Substitutions in a minibinder against a Collinsella peptidase C39-like protein

The target is a peptidase C39-like domain-containing protein from Collinsella, possibly a single domain of it. Its site combines a helical face, both hydrophobic and acidic, with a patch made largely of loops.

Target sequence: MPHIYQIDPAWSELPYAGGTIRQNACGPTCLTMVYIYKTGHTDMTPVDMCALSEAGNYAPTGATEWSFMTSGAWQLGLNGTQLYNDRDSMAQALRSGAPVIAAVRPGTFTNVGHYIVLYGIDDADQIGVYDPNSQSRSARRWGVVELLNEIEAMWAYY

Starting binder, 90 residues: DDDDEEDEAFLAALDGMSEEELEALWKALYAAAQAVANSKDGANNPEIRARFRRLLRLYARVRYAWFLRFGRRHRHHHHHHHHRRDGAQN

Computed backbone of the complex, before any changes:
Amino acid sequence: MPHIYQIDPAWSELPYAGGTIRQNACGPTCLTMVYIYKTGHTDMTPVDMCALSEAGNYAPTGATEWSFMTSGAWQLGLNGTQLYNDRDSMAQALRSGAPVIAAVRPGTFTNVGHYIVLYGIDDADQIGVYDPNSQSRSARRWGVVELLNEIEAMWAYY
Amino acid sequence: DDDDEEDEAFLAALDGMSEEELEALWKALYAAAQAVANSKDGANNPEIRARFRRLLRLYARVRYAWFLRFGRRHRHHHHHHHHRRDGAQN
Repeated sequence: MPHIYQIDPAWSELPYAGGTIRQNACGPTCLTMVYIYKTGHTDMTPVDMCALSEAGNYAPTGATEWSFMTSGAWQLGLNGTQLYNDRDSMAQALRSGAPVIAAVRPGTFTNVGHYIVLYGIDDADQIGVYDPNSQSRSARRWGVVELLNEIEAMWAYY
Repeated sequence: DDDDEEDEAFLAALDGMSEEELEALWKALYAAAQAVANSKDGANNPEIRARFRRLLRLYARVRYAWFLRFGRRHRHHHHHHHHRRDGAQN
């Protein structure tokens, strides 16, 4: 799984959704990571995923719509399946090797709302997270319950 | 391949284009990408999917070339915090 940051100076100050990629592009950045992992293609960056989002009008208010993770991703050959928001659904997807994009409410990851990538689950039910806005939150593993407490919605990419 | 070389030459030429030429160009690329995205069975065809991605990459680069030269002068640098709604993040 590639780790890609919305705060990378290569693109962070370019426009997205009425602001900058640094400010608003966690969704497109998460989809970039999943895209590269699932397809092996390296032709798309967060810049290009932001263009996909804007072309499909997935960010009319500045926030990236949840439908970007399904309808938007489908245009790239990615089949996002929204999971039930519970332990068994999350664990089953991650154990199968599917990456998961999670939309999180204000809390540990964000003050306003955010997207993160979940990848892998170990024998102690600790989950890998790639947060496109934080190296430190990406450097630790996270428990299933602590993540579920903040997740509003999530999508697996089988 | 030949598309990569053509695209590099195309992108190198953007610095010489006027504001009006860049606007016409990214609008044409946007329309072409939408036409490919709306094609019947396009999502099931890897070749059409690759063409869609190429058009998106070109569209993005032309639009950002326009923005870097002309767009910042038309904005007041207040693109900060956005209200989040149910069914959307960030």

The binder's third helix lies along the helical face, and its C-terminal tail reaches the loops. All structures and binding effects here are computed predictions, not laboratory measurements. Each design is made from, and compared with, the template, meaning the best design so far.

The A37→M + R73→E + D86→M variant, set against the starting binder, is a stronger predicted binder. In helix 2, M37 rests against target Q75, which alanine only grazed. In the tail, M86 gains side-chain contact and a backbone hydrogen bond with target W66, and neighboring R85 pairs with target E65. Loop position 73 makes no lasting contact either way. The flexible, nonpolar methionines plausibly add buried surface, and this design becomes the template.

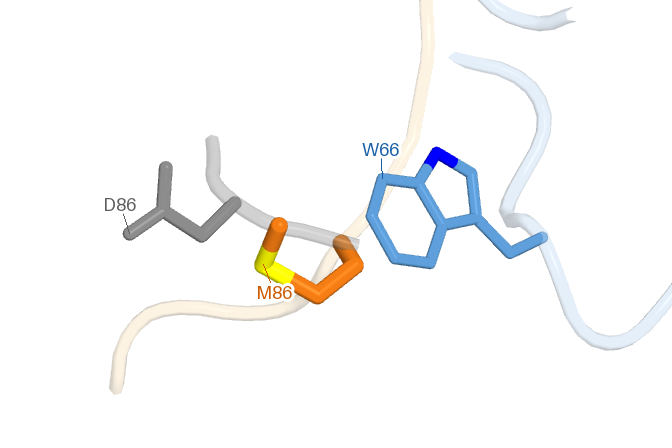
D86→M beside target W66, with the old side chain gray, the new one orange and target residues blue. Here and below, any dashes link polar atoms that lie close in one sampled model; only those that persist from model to model count as bonds in the text.

E20→K + K27→R + F67→Y is predicted to leave binding essentially unchanged. Both helix 2 positions stay clear of the target, and in helix 3 tyrosine meets target P15 as phenylalanine did. The template stays.

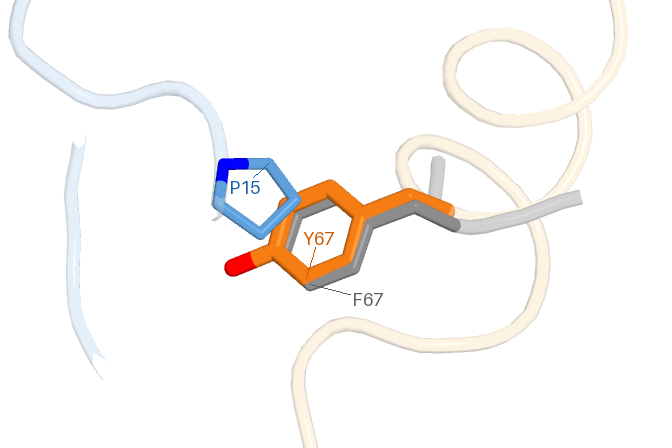
F67→Y beside target P15.

The entry for R49→L + R53→V + R57→N lists its predicted effect on binding as strongly unfavorable. Binder R49 lay against target G77, R53 hydrogen-bonded to target Y35, and R53 and R57 both formed salt bridges with target D43. The shorter, neutral replacements settle near target S96, Y158 and N79 as the binder moves. Losing the charge pairs probably unseats it, and the template is kept.

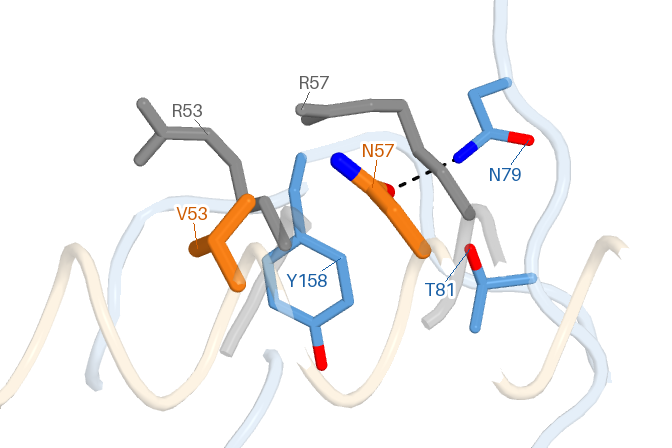
R53→V and R57→N with target N79, T81 and Y158, the old binder laid onto the new pose.

The L56→I + Y59→W variant, set against the template, is expected to bind more strongly. In helix 3, I56 keeps leucine's contacts with target A51 and L52, while W59 keeps target A51 and A55 and adds E54. The broader ring may cover these small alanines better, though neither substitution is tested alone. This design becomes the template.

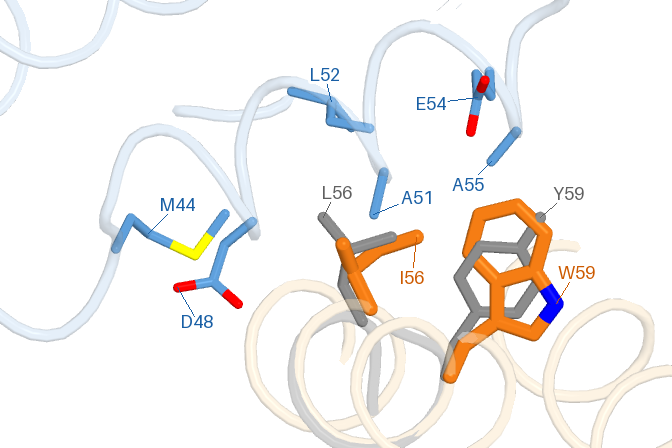
L56→I and Y59→W with target M44, D48, A51, L52, E54 and A55.

M37→I + F52→Y + Y64→P greatly weakens predicted binding. No reliable placement emerges, so there are no new contacts to read. Binder M37 and F52 had shared target Q75, with F52 also against target L52, and Y64 had covered target L14. Proline within helix 3 is a natural suspect because it interrupts backbone hydrogen bonding. Nothing is carried forward.

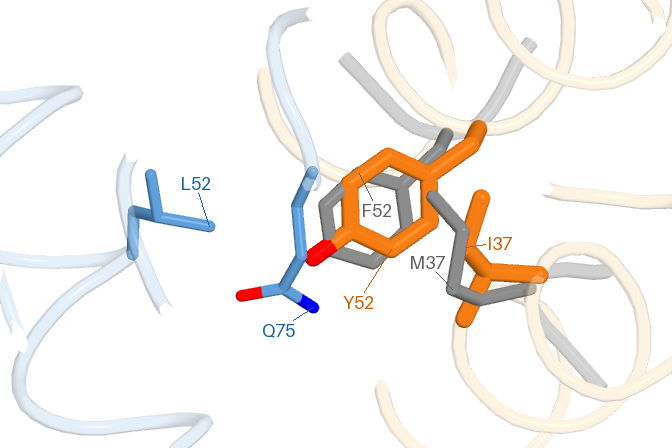
F52→Y and M37→I with target L52 and Q75, the variant laid onto the earlier pose.

The entry for M86→P + Q89→I lists its predicted effect as roughly null. Proline lacks a backbone NH and lets go of target W66. Isoleucine trades glutamine's hydrogen bond to target N24 for contact with target G113 and H114. The pose shifts and binder N90 loses several backbone bonds, suggesting that this tail arrangement is dispensable. The template stays.

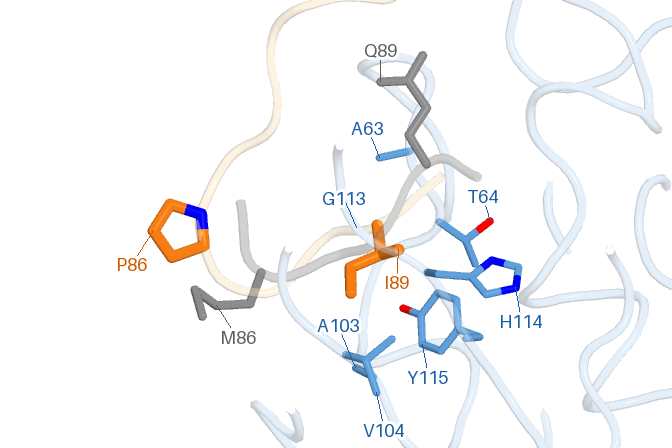
Q89→I and M86→P with target A63, T64, A103, V104, G113, H114 and Y115.

The M86→P + Q89→I + N90→D variant is an approximately equivalent predicted binder. Here P86 touches target W66 and I89 meets target H114. Binder N90 had hydrogen-bonded to target Q6, A25, C26, T110 and G113, whereas D90 only brushes target V112. That network apparently contributes little, and the template stays.

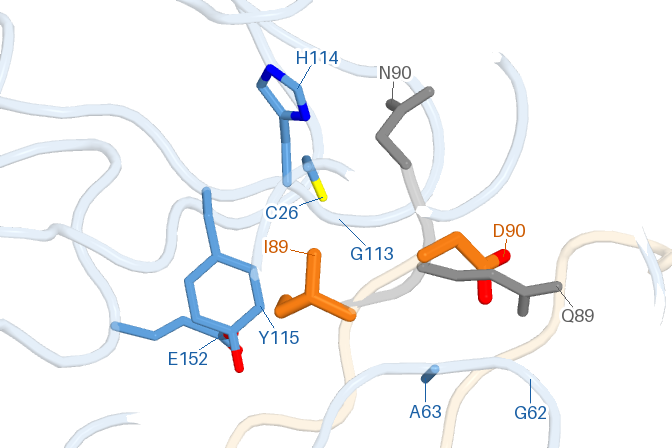
N90→D and Q89→I with target C26, G62, A63, G113, H114, Y115 and E152.

R57→E + N90→A is predicted to weaken binding sharply. The binder finds no dependable position. Glutamate puts a negative charge where R57 lay beside target D43 and D48. Since the terminal contacts were just lost without cost, repulsion is the likelier cause. The template is kept.

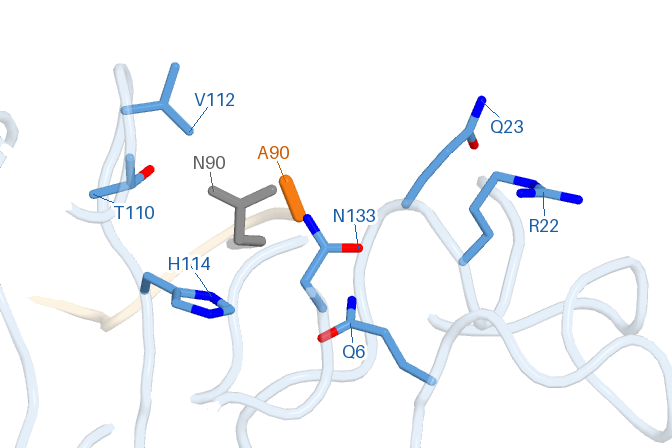
N90→A with target Q6, R22, Q23, T110, V112, H114 and N133.

The entry for F52→Q + R63→K + A88→M lists a strongly unfavorable predicted effect. K63 preserves the salt bridge to target E54, but polar Q52 loses target L52 and scarcely reaches target Q75. In the tail, A88 had nestled against target G113, H114 and Y115 and bonded to the backbone of target T64. M88 merely skims other residues in a shifted pose. Lost hydrophobic contact at binder position 52 may matter most. The template stays.

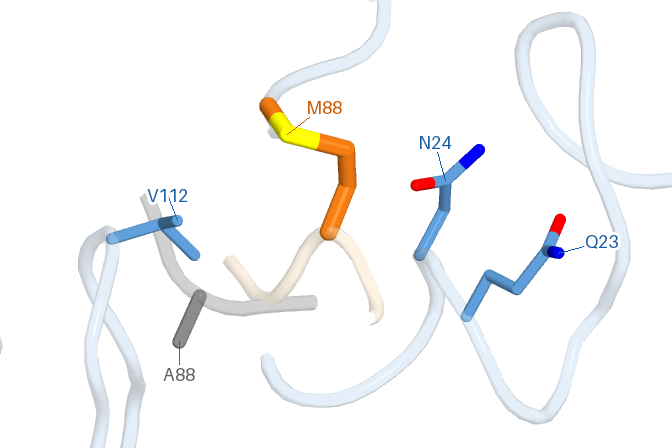
A88→M with target Q23, N24 and V112, the old binder laid onto the new pose.

The Y64→E + F67→W + A88→R variant is modelled as binding about as well as the template, which stays. E64 still touches target L14, and W67 still covers target P15. R88 leaves alanine's niche and just reaches target T61 as the pose shifts. A large side chain at binder position 88 is therefore not necessarily harmful.

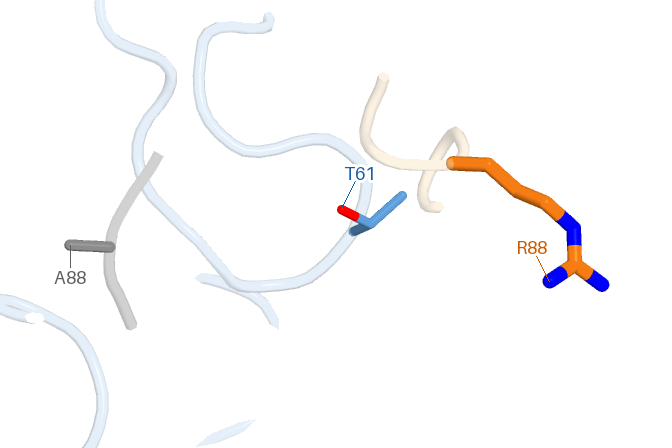
A88→R beside target T61, the old binder laid onto the new pose.

N44→Q + R53→Q + Q89→I weakens predicted binding. Binder loop residue Q44 meets target W74 more fully, while I89 makes only faint contacts in a shifted pose. Q53 keeps the hydrogen bond to target Y35 but loses the salt bridge to target D43 and contact with target M44. Isoleucine at 89 was tolerated earlier, so the missing arginine is the likelier explanation. The template is kept.

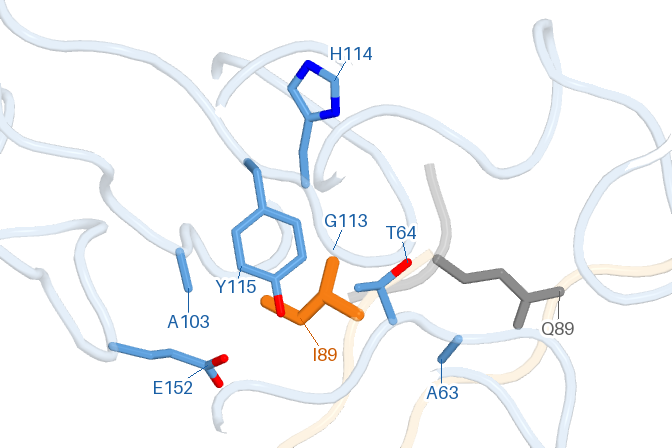
Q89→I with target A63, T64, A103, G113, H114, Y115 and E152.

The entry for R57→Y + A88→L lists its predicted effect as strongly unfavorable. No trustworthy complex forms. Tyrosine cannot replace arginine's salt bridge to target D43, and leucine may crowd alanine's niche by target H114. Every replacement of R57 has accompanied a large predicted loss, which points toward its charge. The template stays.

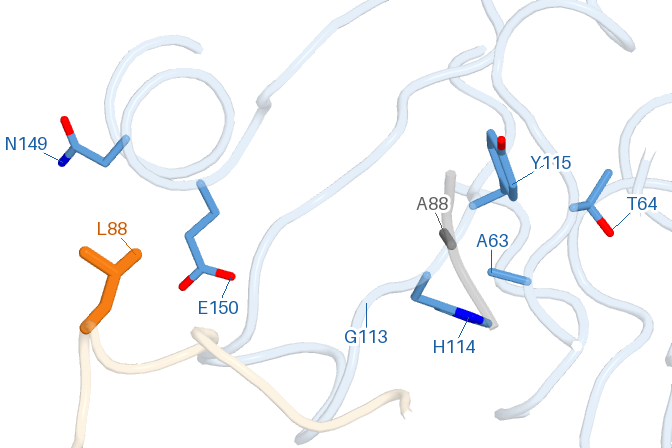
A88→L with target A63, T64, G113, H114, Y115, N149 and E150, the variant laid onto the earlier pose.

The Y30→W + F52→I variant is a weaker predicted binder than the template. In helix 2, W30 touches target E54 and A55 but loses tyrosine's hydrogen bond to the A55 backbone, which binder Q34 now supplies. I52 hardly reaches target L52 and Q75, suggesting that it is too short to replace the ring. Neither is carried forward.

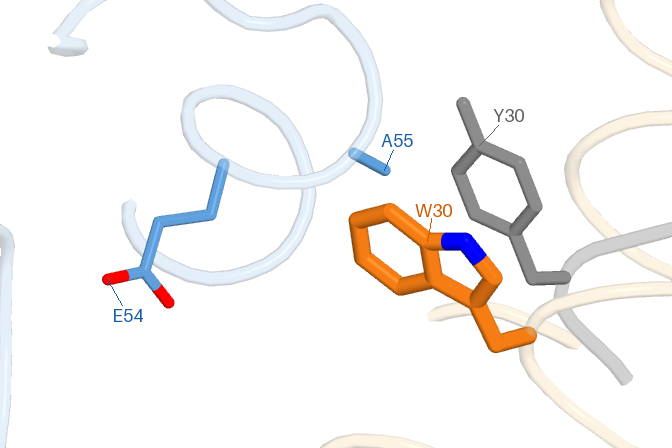
Y30→W beside target E54 and A55.

W26→A + G42→L + F67→Y is predicted to strengthen binding. Loop residue L42 reaches target Q75, where glycine offered no side chain. Y67 keeps target P15, and position 26 in helix 2 stays off the interface. Binder Q34 takes over Y30's bond to target A55, M37 extends to target A55 and G56, and W59 loses target E54. Tyrosine at 67 appeared neutral earlier, so the leucine or the adjusted helix 2 contacts probably help. This design becomes the template.

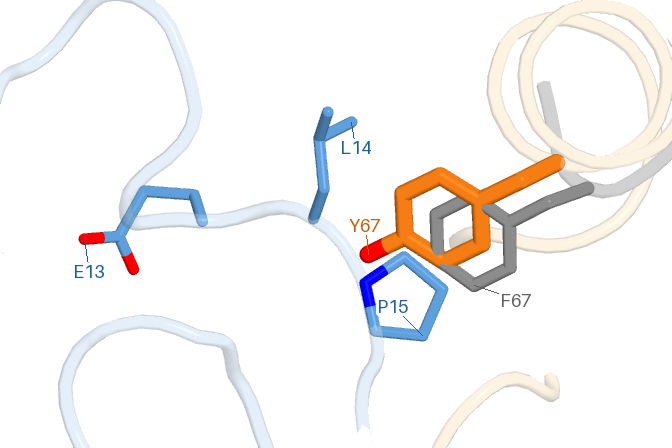
F67→Y with target E13, L14 and P15.

The entry for M37→F + R53→Y + A88→E lists its predicted effect as strongly unfavorable. The binder has no credible placement. A rigid ring replaces methionine against target A55, G56 and Q75, tyrosine removes a salt bridge to target D43, and a charge replaces alanine by target H114. Any of these could contribute, and the template stays.

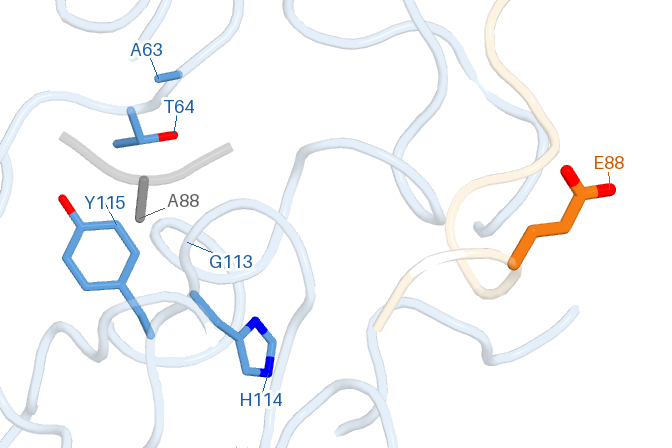
A88→E with target A63, T64, G113, H114 and Y115, the variant laid onto the earlier pose.

The best design carries W26→A + A37→M + G42→L + L56→I + Y59→W + F67→Y + R73→E + D86→M. It is confidently placed and predicted to bind far better than the start.

Final sequence: DDDDEEDEAFLAALDGMSEEELEALAKALYAAAQAVMNSKDLANNPEIRARFRRLIRLWARVRYAWYLRFGREHRHHHHHHHHRRMGAQN

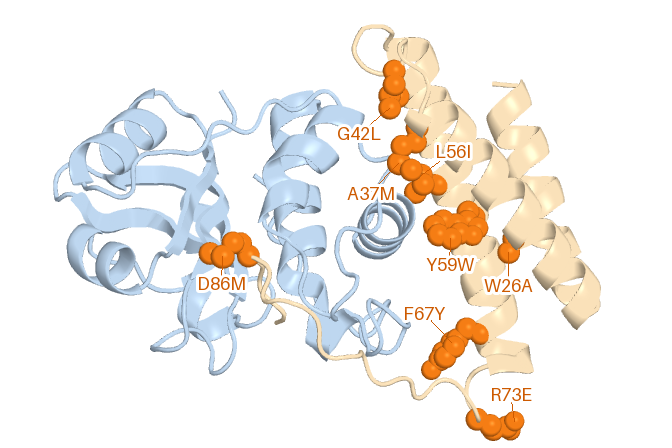
The final complex, target pale blue and binder pale orange, with side chains that differ from the start as orange spheres.

Because substitutions always came in groups, single-position lessons remain inferences. The predictions favor arginines at binder positions 53 and 57 facing target D43, with R61 and R63 pairing with target D48 and E54. Beside these, they favor nonpolar cover for target A51, L52, A55 and Q75, supplied by binder F52, I56, W59, M37 and L42. Target P15 accepts any of the three aromatic rings tried at binder position 67. The tail is more forgiving, although no design improves on alanine at 88. The predictions argue against neutral or acidic residues at 53 and 57, replacing F52, and putting proline in helix 3.